Reading an antibody interface on 15-hydroxyprostaglandin dehydrogenase through successive mutations

Target, 15-hydroxyprostaglandin dehydrogenase [NAD(+)] from Euthyneura, possibly one domain of it: MELSGKVVFITGAAQGLGKGYTEALLEKGAKVFFGDVNSTVGLATLTELQERFGEANVRFVAFDVTNHQQFKDAFALAVTEFGHVDIMVNNAGIMNEAKWELMISINFVSNLH
Starting antibody, heavy variable domain and then light: VH: EVKLEESGGGLVQPGGSMKLSCAASGFTFRDYAMDWVRQSPEKGLEWVAEIESKADNYAIHYAESVKGRFTVSRDDSKSSVYLQMNSLRAEDTGIYYCSGLSVFYWGQGTLVTVSA VL: QVVLTQSPGIMSASPGEKVTITCSASSSVNAVYWFQQKPGTSPKLWIYSTSVLASGVPARFRGSGSGTSYSLTISRMEAEDAATYYCQQSDDDYVTFGGGTKLEIK

This is the structural model for those sequences.
């Protein structure tokens, strides 16, 4: 699937599997707004990815996905920075890969927006 | 492109009433809280009111300085938020901004002058 | 309700000078946001999540802090940086702004 021009919001993505997913999406031409509770690691990852993929294509926000207001603010920031969100990946709190695939399916935002 | 346009400001005498409107476009209006923020030289930026989305039951919050005098409302079908201001005072004078996306995006503002 | 106190209220800086603006909260908050406002315009989101620069903000800007103490720093002042800067938080049910810091170029 061609992702050029698509905007992805992904949680739990400062390191590990979520960082790898963020890199893969960027390589496929998506813009990515990623979030994590760990701001130190997230800012380091942001710097690396912006150098590789361009500042306009990747942004970061530190927030706790279990905090409703922080989640709402983080999503609003993604829309503010990129204008819209096409795909949401709730990677935070996923304990196994089967749940990962289900979480993507449940949170998929229609391409009609 | 996110766009917020306020209207309805003008000159009003103390004790009077005025209704402000804000038309929004460029985002899914119904999914976001909407806020009113005002600005004066004396107090700088002062948050006034917020009305939450349908998902949060349209909950409403007011600054203490305007409770009982101001009413915020929204019409999701028109992508619009409103501020009904009653019992206006000189200290309510200022530029009134509509803001959205968690107060991260602002319109140009509309001037409200409360003066005899 | 959290009260945000900015310091200084007004300051001047020469081109190339380091600038630091502070924002103190009356109780601990999770994050502070910064807005830049130039005369005749509405505020613009400048720094979010305490330390992340909004799109288009020059790399000479930096945000830092935690708990009750936050700052905005400009490593080298430029003329275009002259503006009023407001800090903001919304951890409770209320949105709170600092009183603003007017930054002028010498």
């Amino acid at each position: 699937m061609e992702l050029s021009g698509k905007v992805v919001f992904i949680t739990g993505a400062a390191q590990g599997l979520g960082k790898g997913y963020t890199e893969a999406l960027l390589e496929k031409g998506a813009k990515v707004f990623f979030g994590d509770v760990n701001s130190t690691v997230g800012l380091a990852t942001l710097t690396e990815l912006q150098e590789r993929f361009g500042e306009a294509n990747v942004r970061f926000v530190a927030f706790d996905v279990t905090n409703h207001q922080q989640f709402k603010d983080a999503f609003a920031l993604a829309v503010t920075e990129f204008g819209h969100v096409d795909i949401m990946v709730n990677n935070a709190g996923i304990m196994n890969e089967a749940k990962w695939e289900l979480m993507i399916s449940i949170n998929f935002v229609s391409n009609l927006h | 492109e996110v766009k917020l346009e306020e209207s309805g400001g003008g000159l009003v005498q103390p004790g009077g009433s005025m209704k402000l409107s804000c038309a929004a476009s460029g985002f899914t209006f119904r999914d976001y809280a909407m806020d009113w923020v005002r600005q004066s030289p004396e107090k700088g930026l002062e948050w006034v009111a917020e009305i939450e989305s349908k998902a949060d039951n349209y909950a409403i919050h007011y600054a203490e300085s305007v409770k009982g005098r101001f009413t915020v409302s929204r019409d999701d079908s028109k992508s619009s938020v409103y501020l009904q201001m009653n019992s206006l005072r000189a200290e309510d004078t200022g530029i009134y901004y509509c803001s959205g996306l968690s107060v991260f995006y602002w319109g140009q503002g509309t001037l409200v002058t409360v003066s005899a | 309700q959290v009260v945000l106190t900015q310091s200084p209220g007004i300051m001047s800086a020469s081109p190339g000078e380091k600038v630091t603006i502070t924002c103190s909260a009356s109780s601990s908050v999770n994050a502070v946001y910064w807005f830049q406002q130039k005369p005749g315009t509405s505020p613009k989101l400048w720094i979010y999540s305490t330390s992340v620069l909004a799109s288009g903000v020059p790399a000479r800007f930096r945000g830092s802090g935690s708990g009750t103490s936050y700052s905005l720093t400009i490593s080298r002042m430029e003329a275009e940086d002259a503006a009023t800067y407001y800090c903001q938080q919304s951890d409770d049910d209320y949105v709170t702004f600092g009183g603003g810091t007017k930054l002028e170029i010498k």

The target belongs to a family of enzymes that inactivate prostaglandins by oxidizing them. The antibody is an Fv, and each chain is numbered sequentially from its own first residue. All the binding effects described here come from structure-based prediction; none has been measured.

The site centers on a target helix carrying His68, Gln69, Gln70, Lys72, Asp73, Phe75, Ala76, Leu77, Val79, Thr80 and Glu81. Beside it lie a strand from Arg59 to Phe63 and, from another helix, Leu43. The surface is therefore mixed: a greasy strip of Phe75, Ala76, Leu77 and Val79, with charges at Lys72, Asp73 and Glu81.

In the starting model, the heavy chain covers most of the helix. Heavy Tyr32 rests against Phe75 and Val79, and heavy Phe104 lies over Asp73, Ala76 and Leu77. Heavy Glu52 and Asp56 both form salt bridges with Lys72. The light chain reaches the strand, where Tyr48 meets Val61 as well as Leu77 and Glu81 on the helix, and Ser49 hydrogen-bonds to the backbone of Ala62.

Candidate 1 combines heavy L101V with light N30D. Heavy Leu101, in CDR-H3, sits against Ala76 and Val79 of the target, while light Asn30, in CDR-L1, makes only marginal contact with Asn67 and Gln70. The pair is computed to be strongly unfavorable, so the starting antibody remains the best design so far. The model does not settle on a trustworthy arrangement, which leaves no new contacts to interpret. Valine is smaller than leucine and may fill the greasy patch less well, but the two mutations are not separated here.

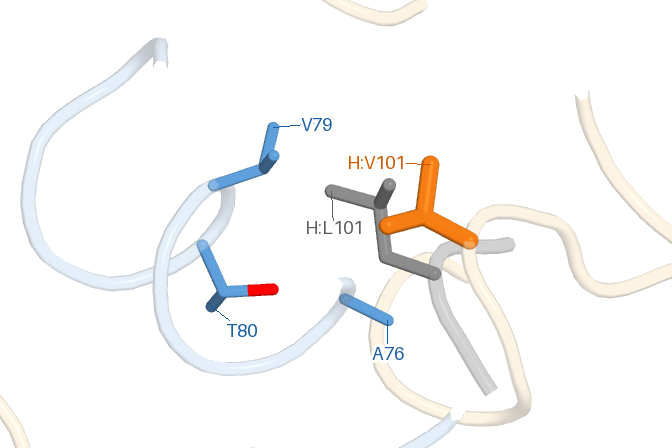
Close-up of heavy L101V near target Ala76, Val79 and Thr80, with the old side chain gray, the new one orange and the target's residues blue. The close-ups each come from a single predicted structure, whose polar contacts are dashed; the discussion ignores those that don't recur across predictions.

Candidate 2 pairs heavy Y32F with light S90K. Heavy Tyr32, in CDR-H1, lies on Phe75 and Val79; light Ser90, in CDR-L3, only grazes Gln69 and Asp73. Together they are expected to enhance affinity by a large margin, and this becomes the best design so far. Heavy Phe32 keeps both neighbors and adds Ala76, while light Lys90 forms a salt bridge with Asp73. Light Tyr48 and Ser55 each give up a contact with Glu81. A purely hydrophobic ring suits the greasy strip and a positive charge suits Asp73, though how much each contributes is unresolved.

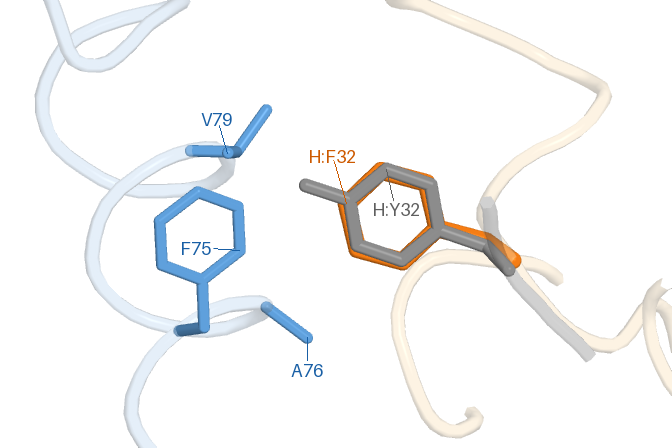
Close-up of heavy Y32F near target Phe75, Ala76 and Val79.

Candidate 3 brings heavy F32L and heavy L101I into that design. Heavy Phe32 touches Phe75, Ala76 and Val79, and heavy Leu101 now sits on Val79 and Thr80. The double mutant is expected to be a weaker binder, and the best design so far is kept. Leu32 still reaches the same three target residues, whereas Ile101 retains only Thr80. Heavy Phe27 picks up Val79 and light Lys90 picks up Gln69, but light Ser55 loses its backbone hydrogen bond to Glu81. Losing the aromatic ring at 32 or the leucine shape at 101 could each be responsible.

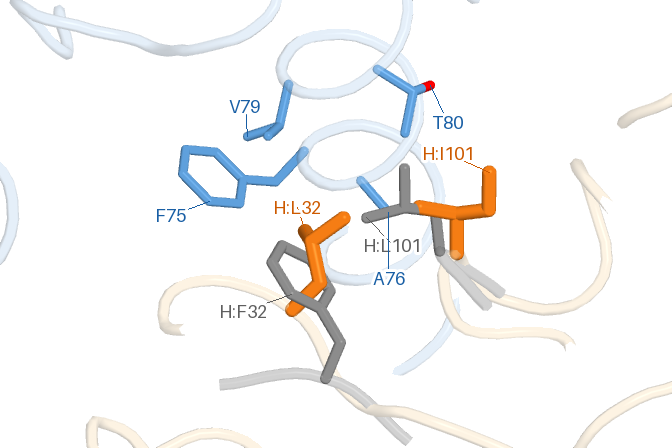
Close-up of heavy F32L and heavy L101I near target Phe75, Ala76, Val79 and Thr80.

Candidate 4 makes a single change in CDR-L2, light L53M. The backbone of Leu53 hydrogen-bonds to target Arg59 at the edge of the strand. The mutation is predicted to be neutral, leaving the best design so far in place. Met53 stays only loosely near Arg59 without the hydrogen bond, and heavy Phe32 loses its contact with Val79. Leucine and methionine are both flexible and nonpolar, which may be why the swap matters so little.

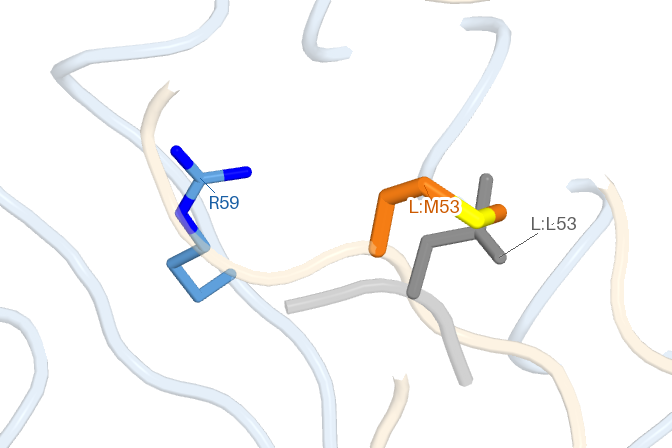
Close-up of light L53M near target Arg59.

Candidate 5 carries four mutations: heavy D56Y + heavy S102K + light Y48M + light S55E. Heavy Asp56 forms a salt bridge with Lys72, and heavy Ser102 both hydrogen-bonds to Asp73 and rests against it. Light Tyr48 hydrogen-bonds to the backbone of Phe60 and packs against Phe60, Val61 and Leu77, while the backbone of light Ser55 bonds to Glu81. A large predicted loss follows, and the best design so far stands. No dependable pose emerges, so the damage cannot be assigned to one position. One plausible contributor is charge: D56Y removes a partner for Lys72, and S55E places a negative side chain near Glu81.

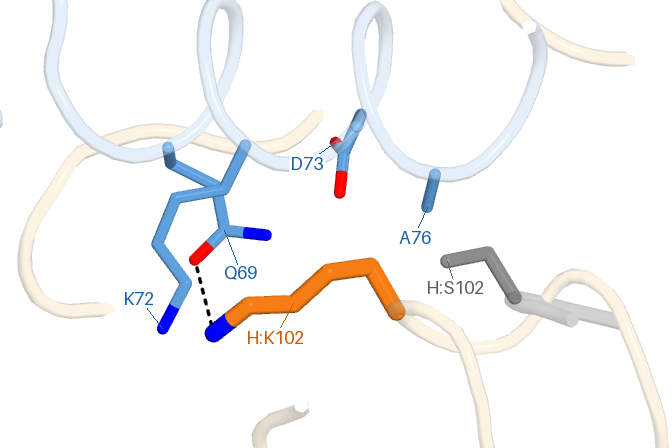
Close-up of heavy S102K near target Gln69, Lys72, Asp73 and Ala76.

Candidate 6 also changes four residues: heavy F32R + heavy F104D + light S51I + light S55F. Heavy Phe32 covers Phe75, Ala76 and Val79, and heavy Phe104 covers Asp73, Ala76 and Leu77. Light Ser51 lies loosely beside Leu43, and light Ser55 again holds Glu81 through its backbone. This set is expected to hurt badly, so nothing is carried forward. The computed complex is too uncertain to give reliable contacts. Two charged side chains replacing aromatic rings over a hydrophobic strip offer a reasonable explanation, and Asp104 would also bring negative charge close to Asp73, but the light-chain mutations may share the blame.

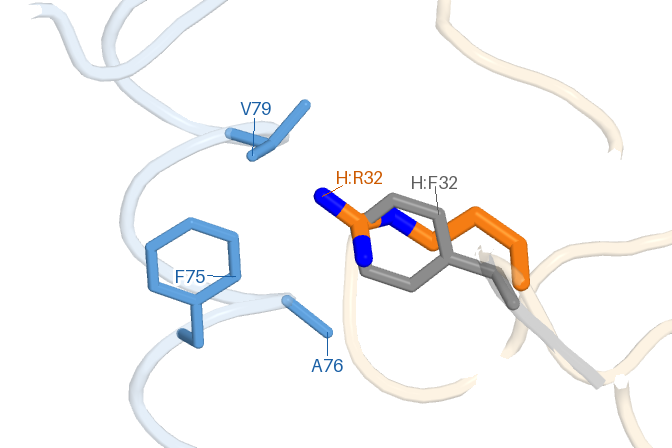
Close-up of heavy F32R, laid onto the earlier design's pose, near target Phe75, Ala76 and Val79.

Candidate 7 turns to CDR-L2 with light V52W and light S55N. Light Val52 nestles against Leu43 and Phe60, and the backbone of light Ser55 bonds to Glu81. Their combination is computed to be unfavorable, and the best design so far is unchanged. The whole pose shifts: Trp52 is left with only slight contact at Ala62, and Asn55 has no lasting partner on the target. Light Tyr33 gains a hydrogen bond to Asp73, but light Tyr48 loses its bond to the backbone of Phe60. Tryptophan is probably too bulky for the space valine occupies, although S55N could also contribute.

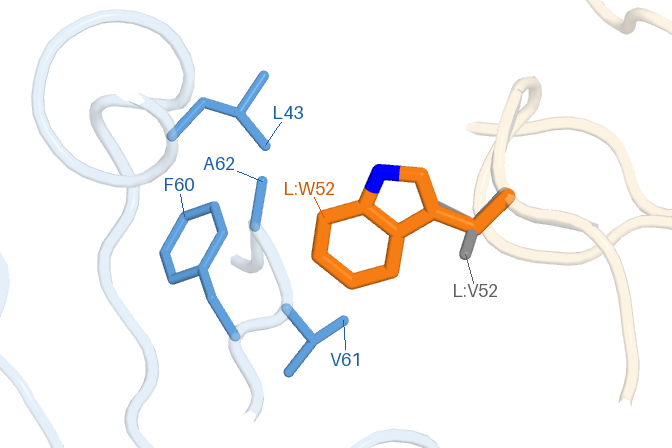
Close-up of light V52W, with the old binder laid onto the new pose, near target Leu43, Phe60, Val61 and Ala62.

Candidate 8 replaces two aromatic residues with valine, heavy F104V and light Y48V. Heavy Phe104 spans Asp73, Ala76 and Leu77; light Tyr48 packs on Phe60, Val61 and Leu77 and hydrogen-bonds to the backbone of Phe60. The model predicts a severe loss of affinity, and the best design so far survives again. Val104 touches only Thr80, and Val48 keeps only Leu77. Heavy Leu101 trades Thr80 for Ala76, and heavy Tyr105 moves onto Thr80. Valine has neither the reach of an aromatic ring nor tyrosine's hydroxyl, so both sites plausibly suffer.

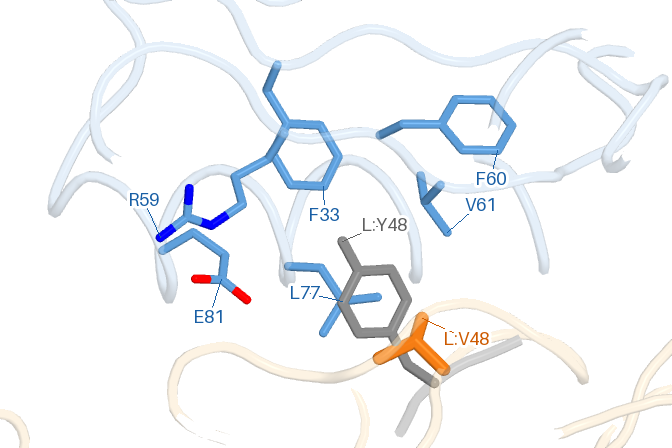
Close-up of light Y48V near target Phe33, Arg59, Phe60, Val61, Leu77 and Glu81.

Candidate 9 joins heavy S102P to light K90S, the latter restoring the starting residue. Both positions face Asp73: heavy Ser102 hydrogen-bonds to it and light Lys90 forms a salt bridge with it. The pair is expected to reduce affinity sharply, so both original residues stay in the best design so far. The resulting pose cannot be trusted in detail. Proline has no hydroxyl and serine no positive charge, so the likely problem is weaker engagement of Asp73, with the two contributions left undivided.

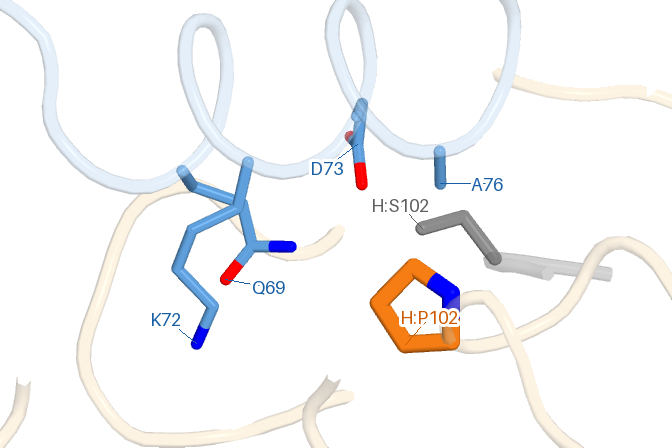
Close-up of heavy S102P near target Gln69, Lys72, Asp73 and Ala76.

Candidate 10 makes four small changes: heavy E52D + light N30D + light S51A + light D92E. Heavy Glu52 forms a salt bridge with Lys72. Light Asn30 and Ser51 have only faint contact with Gln70 and Leu43 respectively, and light Asp92 has no steady target partner. The set is expected to be a stronger binder and becomes the best design so far. Yet the listed contacts hardly move: Asp52 keeps the Lys72 salt bridge, and the three light-chain positions remain as peripheral as before. The contacts do not explain the gain, nor do they show which mutation supplies it.

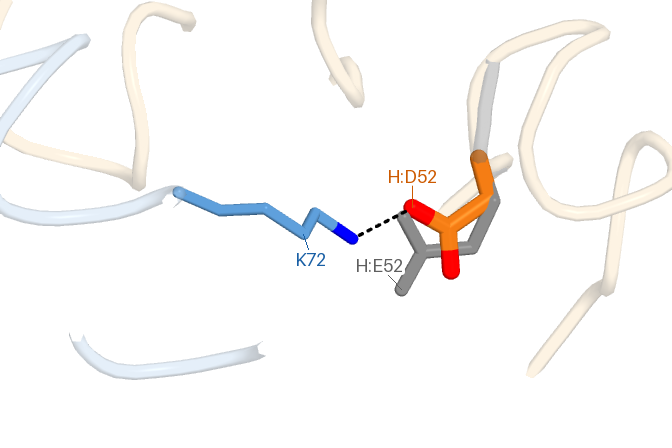
Close-up of heavy E52D, with the old binder laid onto the new pose, near target Lys72.

Candidate 11 tests light A31M alone. Light Ala31, in CDR-L1, has no steady contact with the target. The mutation is expected to help, and it is carried forward into the best design so far. Met31 now rests on Gln70. Because this is a single change, the predicted gain belongs to it, and the likely reason is simply that a longer side chain reaches a target residue that alanine cannot.

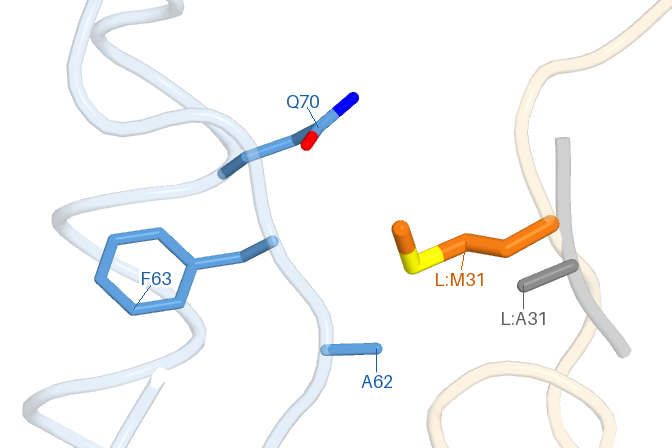
Close-up of light A31M near target Ala62, Phe63 and Gln70.

Candidate 12 reverses one earlier mutation with heavy D52E. Heavy Asp52 is bound to Lys72 by a salt bridge. No meaningful change in binding is predicted, and Asp52 stays in the best design so far. Glu52 makes the same salt bridge, so either acid appears to satisfy Lys72. This also suggests that E52D was not the main source of the gain in candidate 10.

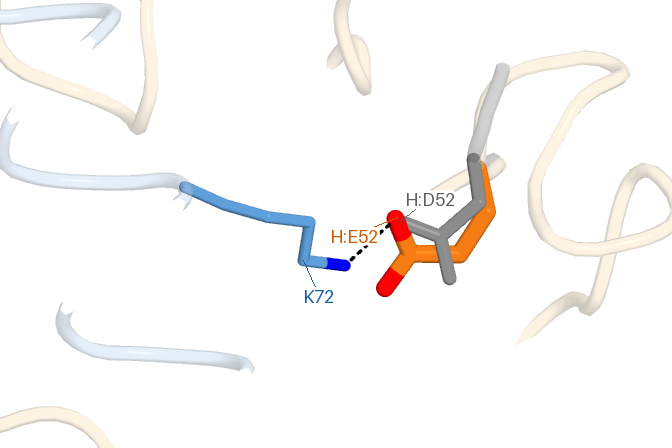
Close-up of heavy D52E near target Lys72.

Candidate 13 combines heavy G26T and light D91Q at the margins of the interface. Heavy Gly26 comes only distantly near Gly83, and light Asp91 barely meets Gln69. The computed effect is flat, so the best design so far is retained. Neither Thr26 nor Gln91 keeps a steady contact, and losing such slight ones is plausibly of little consequence.

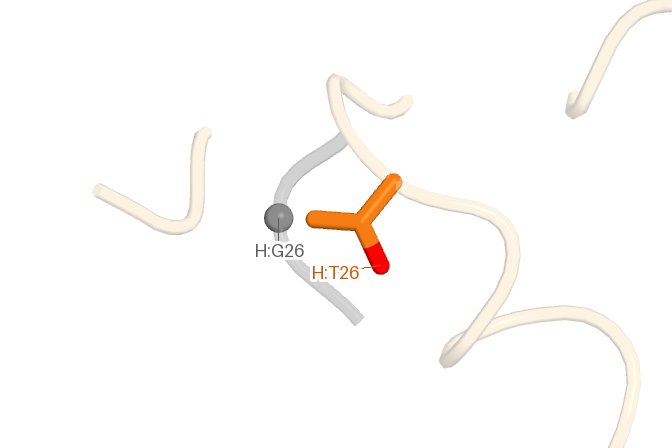
Close-up of heavy G26T, with no target residue close enough to be drawn.

Candidate 14 isolates position 101 with heavy L101W. In the current design, heavy Leu101 sits against Val79. The change is computed to be unfavorable, and leucine is kept. Trp101 actually touches more of the helix, meeting Ala76, Val79 and Thr80, so the contacts alone do not account for the loss. Its bulk may carry a cost that they do not show.

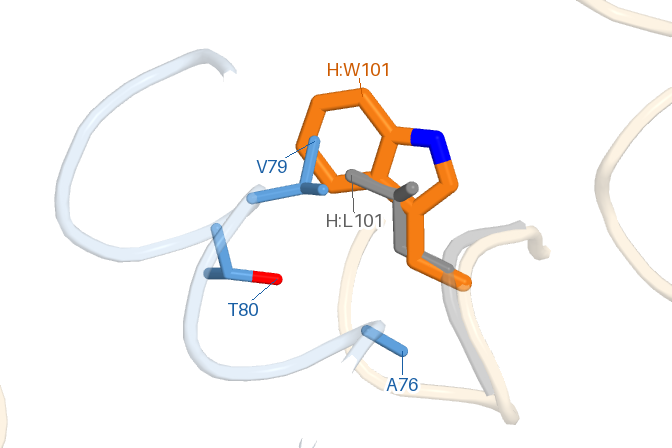
Close-up of heavy L101W near target Ala76, Val79 and Thr80.

Candidate 15 does the same for position 104 with heavy F104K. Heavy Phe104 spreads across Asp73, Ala76 and Leu77. A predicted loss results, and the best design so far keeps its phenylalanine. Lys104 holds on to Leu77 only, while heavy Leu101 gains Ala76. A charged, non-aromatic chain is a poor substitute for a ring on this greasy surface, and it makes no listed contact with nearby Asp73.

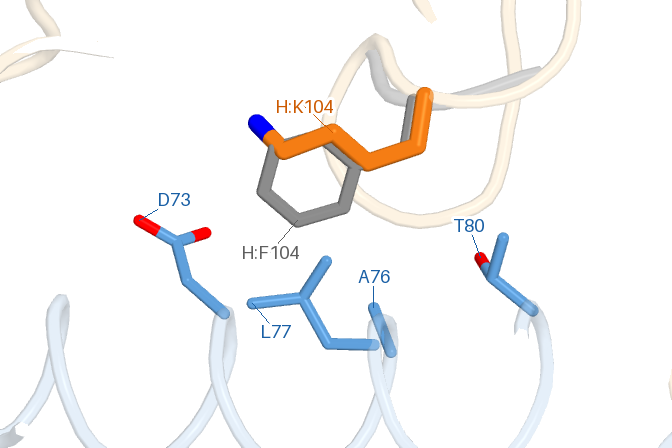
Close-up of heavy F104K near target Asp73, Ala76, Leu77 and Thr80.

Candidate 16 alters both CDR-H3 positions, heavy L101R and heavy F104L. Heavy Leu101 rests on Val79, and heavy Phe104 on Asp73, Ala76 and Leu77. Together they are expected to weaken binding, and the best design so far is not replaced. Arg101 only skims Ala76, Val79 and Thr80; Leu104 keeps Ala76 and Leu77 but loses Asp73, while heavy Tyr105 gains Thr80. A charge at 101 and a smaller, non-aromatic side chain at 104 both seem ill suited to the strip, but their shares are not separated.

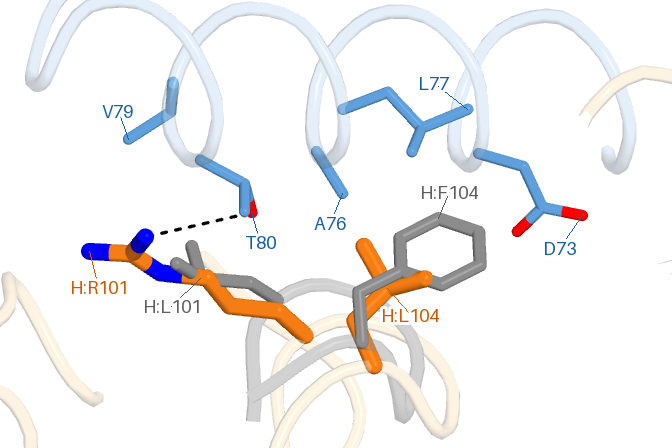
Close-up of heavy F104L and heavy L101R near target Asp73, Ala76, Leu77, Val79 and Thr80.

The overall best is candidate 11, which carries heavy Y32F + heavy E52D + light N30D + light A31M + light S51A + light S90K + light D92E. It is predicted to bind far more strongly than the starting antibody, and its modelled interface is confident.

Final design, heavy variable domain and then light: VH: EVKLEESGGGLVQPGGSMKLSCAASGFTFRDFAMDWVRQSPEKGLEWVAEIDSKADNYAIHYAESVKGRFTVSRDDSKSSVYLQMNSLRAEDTGIYYCSGLSVFYWGQGTLVTVSA VL: QVVLTQSPGIMSASPGEKVTITCSASSSVDMVYWFQQKPGTSPKLWIYSTAVLASGVPARFRGSGSGTSYSLTISRMEAEDAATYYCQQKDEDYVTFGGGTKLEIK

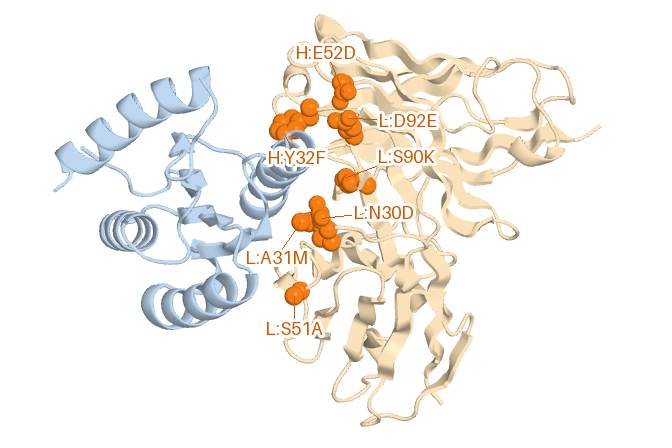
The whole final complex, with the target pale blue, the binder pale orange and the side chains that differ from the start shown as orange spheres.

For this target, the predictions favor a binder that matches the helix's alternation of grease and charge. Over Phe75, Ala76, Leu77 and Val79, they favor phenylalanine at heavy 32 and 104 and leucine at heavy 101. The evidence is firmest where single mutations were tried: lysine at 104 and tryptophan at 101 are each expected to hurt. Other replacements at these three positions also fare worse, but always in combinations.

Around the strip, charge should be complementary. Lys72 calls for an acid at heavy 52, where aspartate and glutamate look interchangeable, and probably for the aspartate at heavy 56. Asp73 appears to favor light Lys90 together with heavy Ser102, although neither has been tested alone.

On the light chain, Met31 earns its place by reaching Gln70. Tyr48 and Val52 are worth keeping against the strand, and Ser55 beside Glu81, with the caution that their replacements were tested only alongside other mutations. Light 53 tolerates methionine. What the predictions advise against is charge over the hydrophobic strip, shrinking the aromatic side chains, and assuming that more contacts must mean stronger binding.